Biochemist: The target is a DUF6881 domain-containing protein from Actinomycetes: MTTRYYQRVRWLHDDPDDPVLLWAEVVDGWEVRKVDEFVDGHLVWADGEKESESTVLGTAPVPAPEEIAQKPQFLIKLVDRETFERVWQRALASGK

The starting nanobody is: QVQLVETGGGLVQPGGSLRLSCTASGYTFSKFFMNWVRQAPGKGLEWLSGISKSGRSTYYVDSVKGRFTISRDNAKNTLYLQMNSLQPDDTAVYFCARDAGNSPLWGLGYWGQGTQVTVSS

This is the structural model for those sequences.
């Protein structure tokens, strides 16, 4: 059985050079697509074949949502596919 | 292969200062959040400080705020920790650490051999 889910993680920090929202498609524990969203609204993205300039896919299994939820600097929410796809298409359309 | 090599530890008197360096190789240093952690004798790892990919944002545990300064030089693949006002409680092995992924979300996944810092009169 393949497990697939989508998550949005809000990362609490004050650096405009780091993302504030971490969007991921997770398949069997691995990040297969990601979008990083910054406070100024710009998006960067990666999939297994391409990546925008400032981000890459993780090279280790993604922590379980329950583990992420225990960390105070992160606020995790599972999202549906349609929500992730809208963000993904926005990232691709941003031209970077 | 990710490699992190810490240097700059030593023996100092209370109130003294040390600057630790960490040279990174085996990955694109500028694409990763970097951290300093320490392990005092008989204790677990304590996260101390983190720094954003660009170096513009820095994060500290409350016990070192105002005394320690993290910085990085992406052109030299080097992470730094300036430690001032050292106290005996700062005695530990200090490790440079990279997250398992490209953000703190992943938790720590790589660290070096560490460098000993001893604060004693």
């Amino acid at each position: 059985m393949t497990t697939r889910y989508y998550q949005r993680v809000r990362w609490l920090h004050d650096d405009p050079d780091d993302p504030v929202l971490l969007w991921a498609e997770v398949v069997d524990g691995w990040e297969v697509r990601k979008v990083d969203e910054f406070v100024d609204g710009h998006l960067v993205w990666a999939d297994g074949e391409k990546e925008s300039e400032s981000t890459v896919l993780g090279t280790a299994p993604v922590p379980a949502p329950e583990e992420i939820a225990q960390k105070p600097q992160f606020l995790i929410k599972l999202v549906d596919r349609e929500t992730f796809e809208r963000v993904w298409q926005r990232a691709l359309a941003s031209g970077k | 292969q990710v490699q992190l090599v810490e240097t700059g530890g030593g023996l100092v008197q209370p109130g003294g200062s040390l600057r630790l360096s960490c040279t990174a190789s085996g990955y694109t240093f500028s694409k990763f959040f970097m951290n300093w952690v320490r392990q005092a004798p008989g204790k677990g790892l304590e996260w101390l400080s983190g720094i954003s990919k660009s170096g513009r944002s820095t994060y500290y545990v409350d016990s070192v705020k105002g005394r320690f300064t993290i910085s990085r030089d992406n052109a030299k693949n080097t992470l730094y920790l300036q430690m001032n006002s050292l106290q005996p409680d700062d005695t530990a092995v200090y490790f440079c650490a990279r997250d398992a992924g490209n953000s703190p979300l992943w938790g720590l996944g790589y660290w070096g051999q560490g460098t000993q810092v001893t604060v004693s009169s």

Structural biologist: Every structure and change in binding here is a prediction, with nothing measured.

Biochemist: What does L105Y+W106F do in the first round?

Structural biologist: In the binder's CDR3 loop, L105 lies against target V9, L22, I68 and F74, and W106 against target E31, G58, A60 and V62. Computed binding holds level, so the start remains our baseline. Y105 adds hydrogen bonds to target Q7 and E31, while F106 reaches target P61 and P63. Both keep the old packing, perhaps explaining the tie.

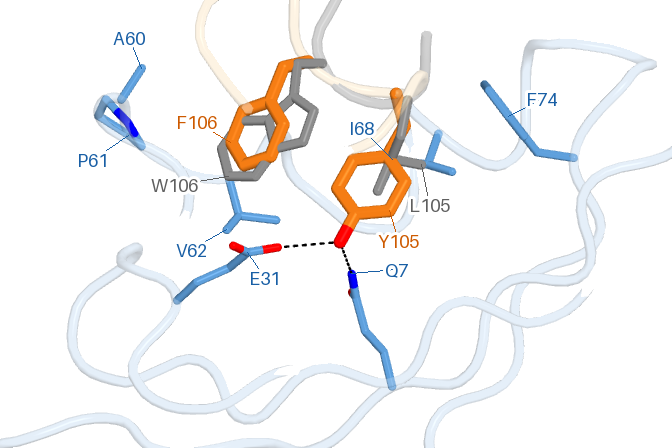
L105Y+W106F, with old side chains gray, new ones orange, and target Q7, E31, A60, P61, V62, I68 and F74 blue. Dashes in these pictures mark polar contacts in a single prediction; the description keeps to bonds found in a majority of the models.

Biochemist: And N102K+G107D, also in CDR3?

Structural biologist: N102 hydrogen-bonds to target K34 and T55; G107 grazes target K71. Predicted affinity hardly moves, and neither swap stays. K102 loses those bonds and D107 finds no steady partner, but the binder shifts, and new hydrogen bonds to target L12 and D14 may compensate.

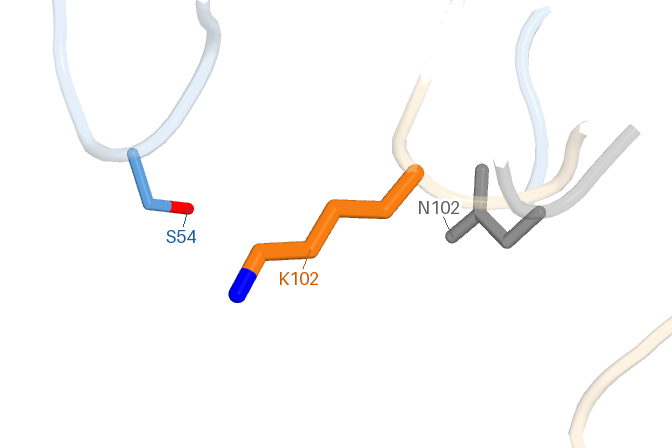
N102K near target S54, with the old binder overlaid on the new pose.

Biochemist: What about K31Y+G109D?

Structural biologist: Neither K31 in CDR1 nor G109 in CDR3 touches the target consistently. The pair is predicted to bind better and becomes the baseline. Y31 rests on target S54 and V56, while binder D109 and R98 hydrogen-bond to target T59. Either swap could help by engaging this target loop.

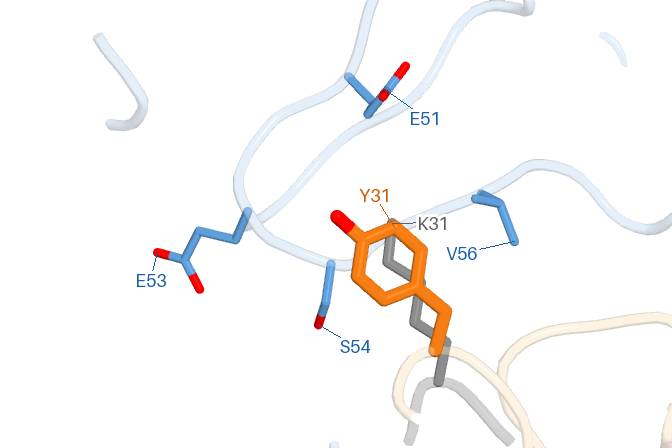
K31Y beside target E51, E53, S54 and V56.

Biochemist: How does P104E fare?

Structural biologist: This CDR3 proline sits against target W11. The variant underperforms in silico and is dropped. It has no reliable modelled placement, but a charge plausibly suits that aromatic surface poorly.

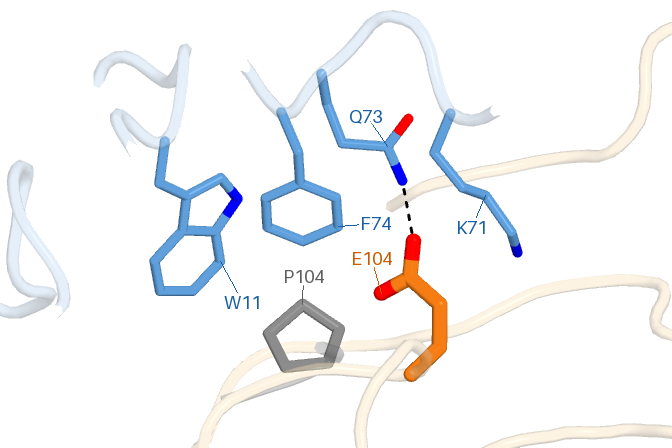
P104E with target W11, K71, Q73 and F74.

Biochemist: What happens with S57I in CDR2?

Structural biologist: S57 hydrogen-bonds to target D15. Computed binding goes up, so I57 is carried forward. It spreads across target W11, H13, D15 and D18, while binder R56 gains a salt bridge to target D15. Broader packing probably outweighs the lost hydrogen bonds.

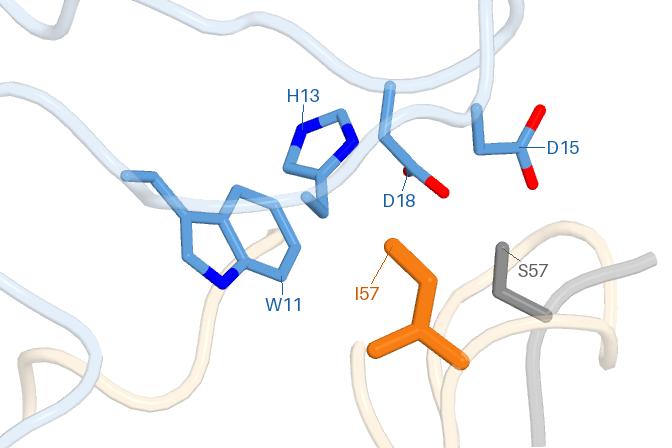
S57I among target W11, H13, D15 and D18.

Biochemist: And R98N?

Structural biologist: R98, at the base of CDR3, only brushes target T59. Expected affinity is about the same, and the baseline stands. N98 makes no lasting contact, suggesting that the arginine's light touch contributes little.

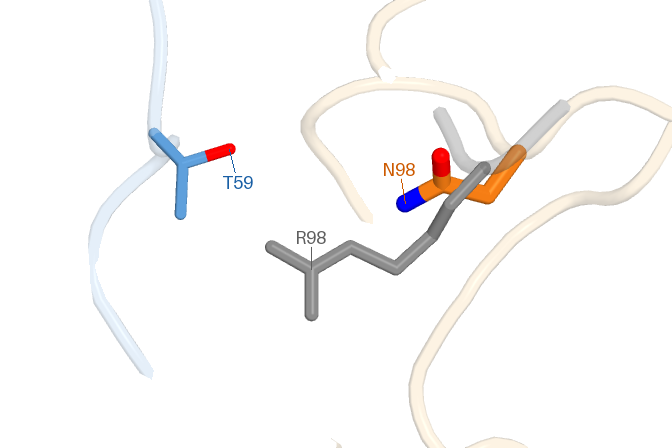
R98N near target T59.

Biochemist: What does L105Y do alone?

Structural biologist: Here L105 nestles against target I68 and F74. Tyrosine is expected to reduce affinity, so leucine stays. Y105 also reaches target V9 and L22, but binder N102 loses its bond to target D36 while gaining one to K34, and binder A100 loses packing on target T59. The larger ring may displace CDR3, a cost perhaps offset in round one by W106F or the different baseline.

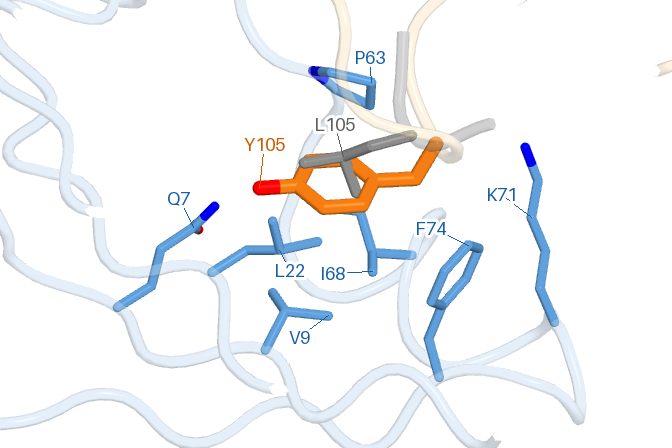
L105Y amid target V9, L22, I68 and F74.

Biochemist: How about R56L+P104G?

Structural biologist: R56 in CDR2 forms salt bridges with target D15 and D17; P104 lies on target W11 and F74. This variant is predicted to bind worse and is set aside. L56 merely touches target D15, and G104 trades its packing for a backbone bond to target K71. Lost charge pairing, lost packing or a floppier loop could be responsible.

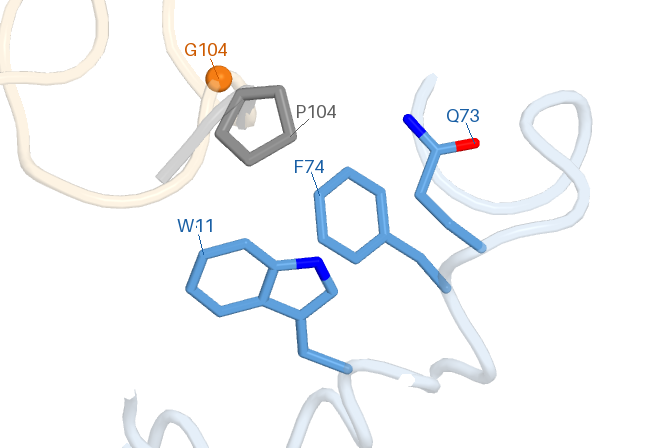
P104G beside target W11, Q73 and F74.

Biochemist: And F33L in CDR1?

Structural biologist: F33 leans on target W11. Computed binding goes down sharply, so F33 remains. Leucine still touches that tryptophan, though binder N102 loses its bond to target D36. An aromatic partner may fit better, but the contacts don't explain so large a drop.

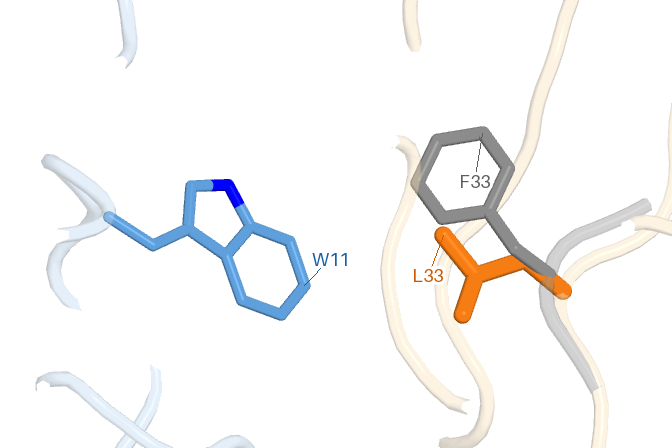
F33L next to target W11.

Biochemist: What comes of F33T+R98N?

Structural biologist: F33 meets target W11, and R98 skims target T59. The pair underperforms in silico and isn't kept. Neither replacement holds a contact. Since R98N alone is neutral, losing the ring at binder position 33 is the likely cause.

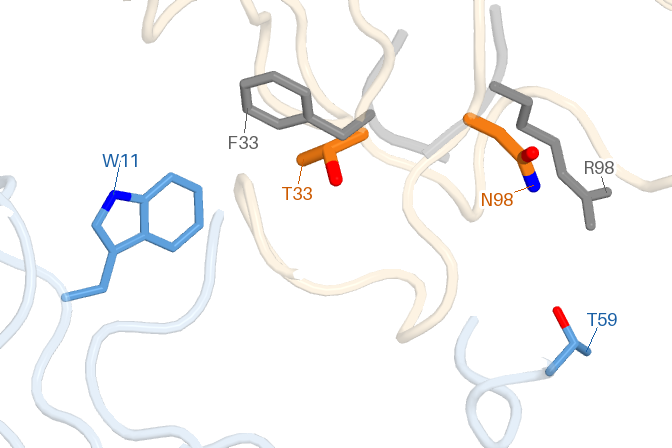
F33T+R98N with target W11 and T59.

Biochemist: What about K53R?

Structural biologist: K53 in CDR2 makes only glancing contact with target D17, D18 and S54. The swap is expected to enhance affinity and joins the baseline. R53 hydrogen-bonds to the backbone of target S54, and binder S52 settles against target W11. Arginine's longer reach and extra donors probably allow that bond.

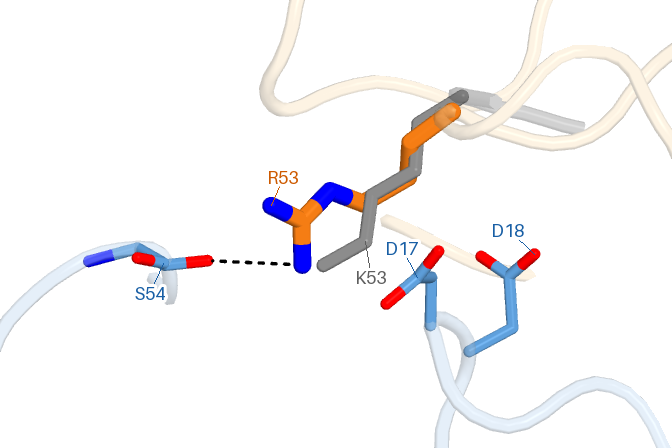
K53R near target D17, D18 and S54.

Biochemist: And S54Y+Y59K in the same binder loop?

Structural biologist: Binder S54 hydrogen-bonds to target D18; Y59 bonds to target W11 and touches Q73. The variant is expected to be a much weaker binder and is discarded. Its position is too uncertain to read contacts, so crowding by Y54 or loss of the Y59 ring are only guesses.

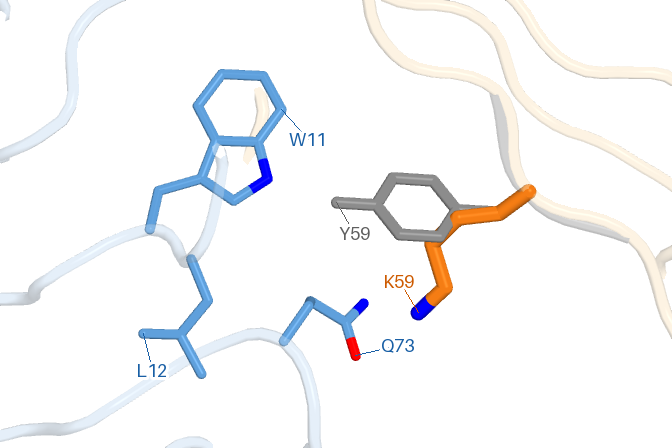
Y59K overlaid on the earlier design's pose, with target W11, L12 and Q73.

Biochemist: How does S54T compare?

Structural biologist: It replaces that same serine bonded to target D18. Computed binding is essentially unchanged, so serine stays. T54 bonds to target D15 instead, and binder R53 switches to target D17 and D18. This acidic loop seems to offer a small hydroxyl side chain comparable alternatives.

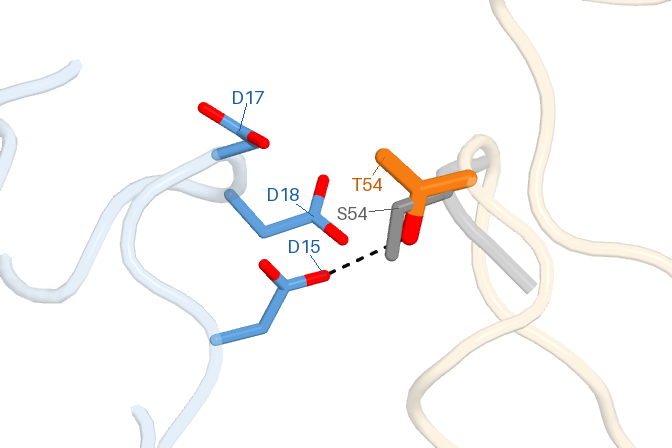
S54T beside target D15, D17 and D18.

Biochemist: What does Y59W+L105M give?

Structural biologist: Y59 engages target W11 and Q73, while L105 contacts target I68, F74 and K71. The pair is predicted to bind far worse, leaving the baseline intact. W59 touches target W11 without the hydrogen bond, and M105 only grazes target K71. Either loss could matter.

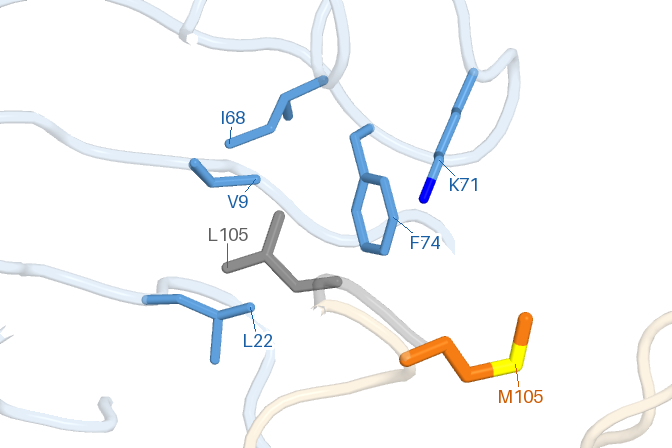
L105M with target V9, L22, I68, K71 and F74.

Biochemist: And R56S+P104S?

Structural biologist: R56 pairs with target D15 and D17, and P104 covers target W11 and F74. Computed binding goes down steeply; neither swap is kept. S56 hydrogen-bonds to target D15, and S104 to target K71 and Q73. Those bonds apparently cannot replace the salt bridges and ring packing together.

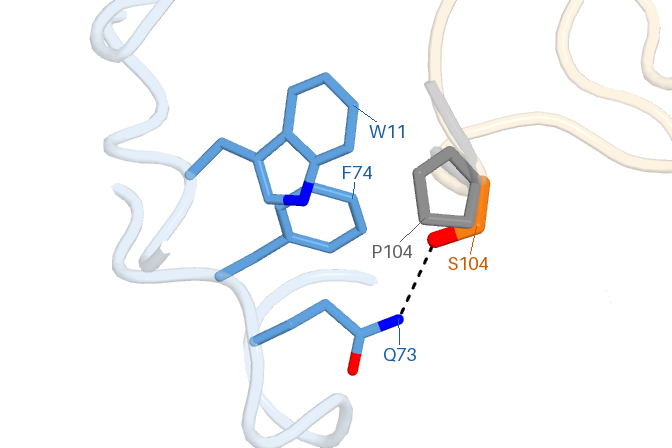
P104S near target W11, Q73 and F74.

Biochemist: What about R98K+L105W?

Structural biologist: R98 lightly touches target T59, and L105 fits against target I68 and F74. The pair is expected to reduce affinity greatly and is dropped. K98 keeps the light touch; W105 adds target L22 and P63 but loses a backbone bond to target K71. I suspect tryptophan's bulk, though this round doesn't isolate it.

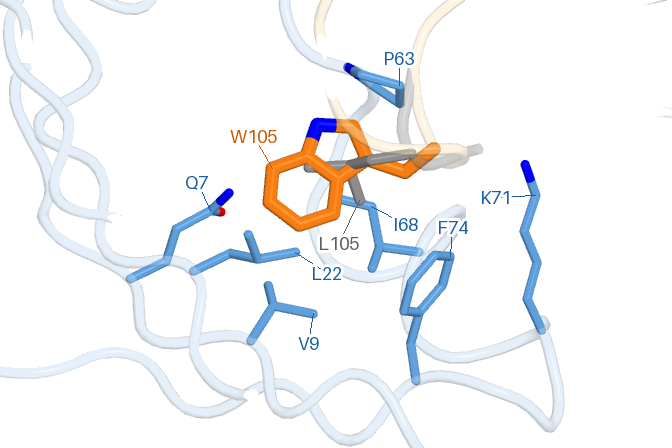
L105W amid target L22, P63, I68, K71 and F74.

Biochemist: How does A100S fare?

Structural biologist: A100 in CDR3 lies against target T59 and A60, hydrogen-bonding to T59 through its backbone. Serine underperforms badly in silico, so alanine stays. The packing survives but the backbone bonds vanish, suggesting that even one added hydroxyl disturbs this close approach.

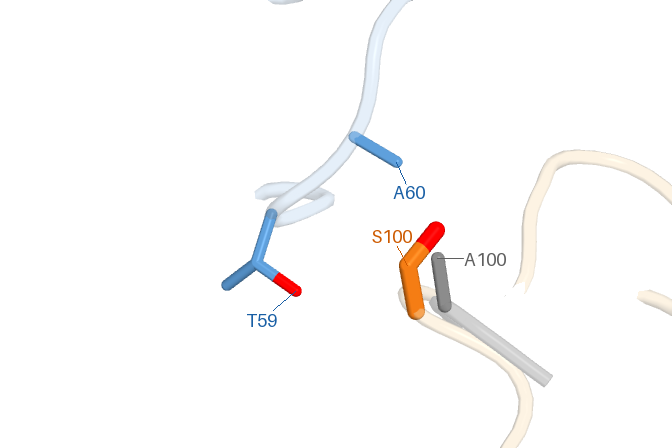
A100S beside target T59 and A60.

Biochemist: And Y31V+I57V?

Structural biologist: Y31 rests on target S54, and I57 on target W11, H13, D15 and D18. This is expected to be a stronger binder and becomes the baseline. V31 meets target E53 and V56, V57 keeps all its partners except target W11, and binder N102 gains bonds to target K34 and T55. Smaller side chains may let the loops settle, but neither swap can be credited alone.

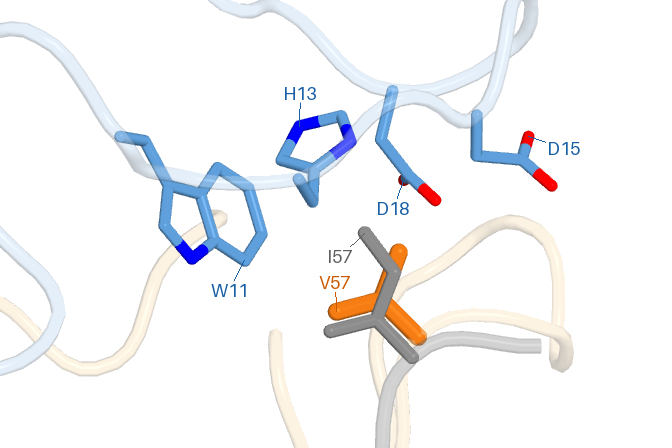
I57V among target W11, H13, D15 and D18.

Biochemist: Which design comes out best overall?

Structural biologist: That one, which carries K31V+K53R+S57V+G109D relative to the start. It is predicted to bind far better than the starting nanobody, with a confidently modelled interface: QVQLVETGGGLVQPGGSLRLSCTASGYTFSVFFMNWVRQAPGKGLEWLSGISRSGRVTYYVDSVKGRFTISRDNAKNTLYLQMNSLQPDDTAVYFCARDAGNSPLWGLDYWGQGTQVTVSS

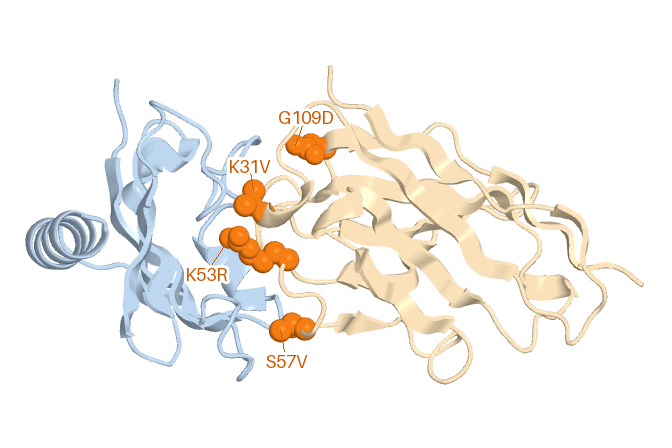
The final complex, with target pale blue, binder pale orange, and side chains differing from the start as orange spheres.

Biochemist: So what does this target want from a binder?

Structural biologist: The predictions favor a hydrophobic center: aromatic F33 and compact P104 against target W11, and L105 against target I68 and F74. Nearby, an aromatic residue at binder position 106 covers target G58 and A60.

Along the target's acidic D15–D18 stretch, they favor positive R56, a small hydroxyl at binder position 54 and a branched hydrophobic residue at 57, with Y59 bonding to target W11. The target's E53–A60 loop suits hydrogen bonds from binder R53, N102, D109 and the A100 backbone, plus packing from V31.

They disfavor removing the binder's ring at 33, putting serine at 100, charging 104 or enlarging 105 alone. Replacing binder R56 or Y59 also looks risky, though that evidence comes only from paired swaps. Extra contacts do not reliably improve computed binding when existing packing or backbone bonds are lost.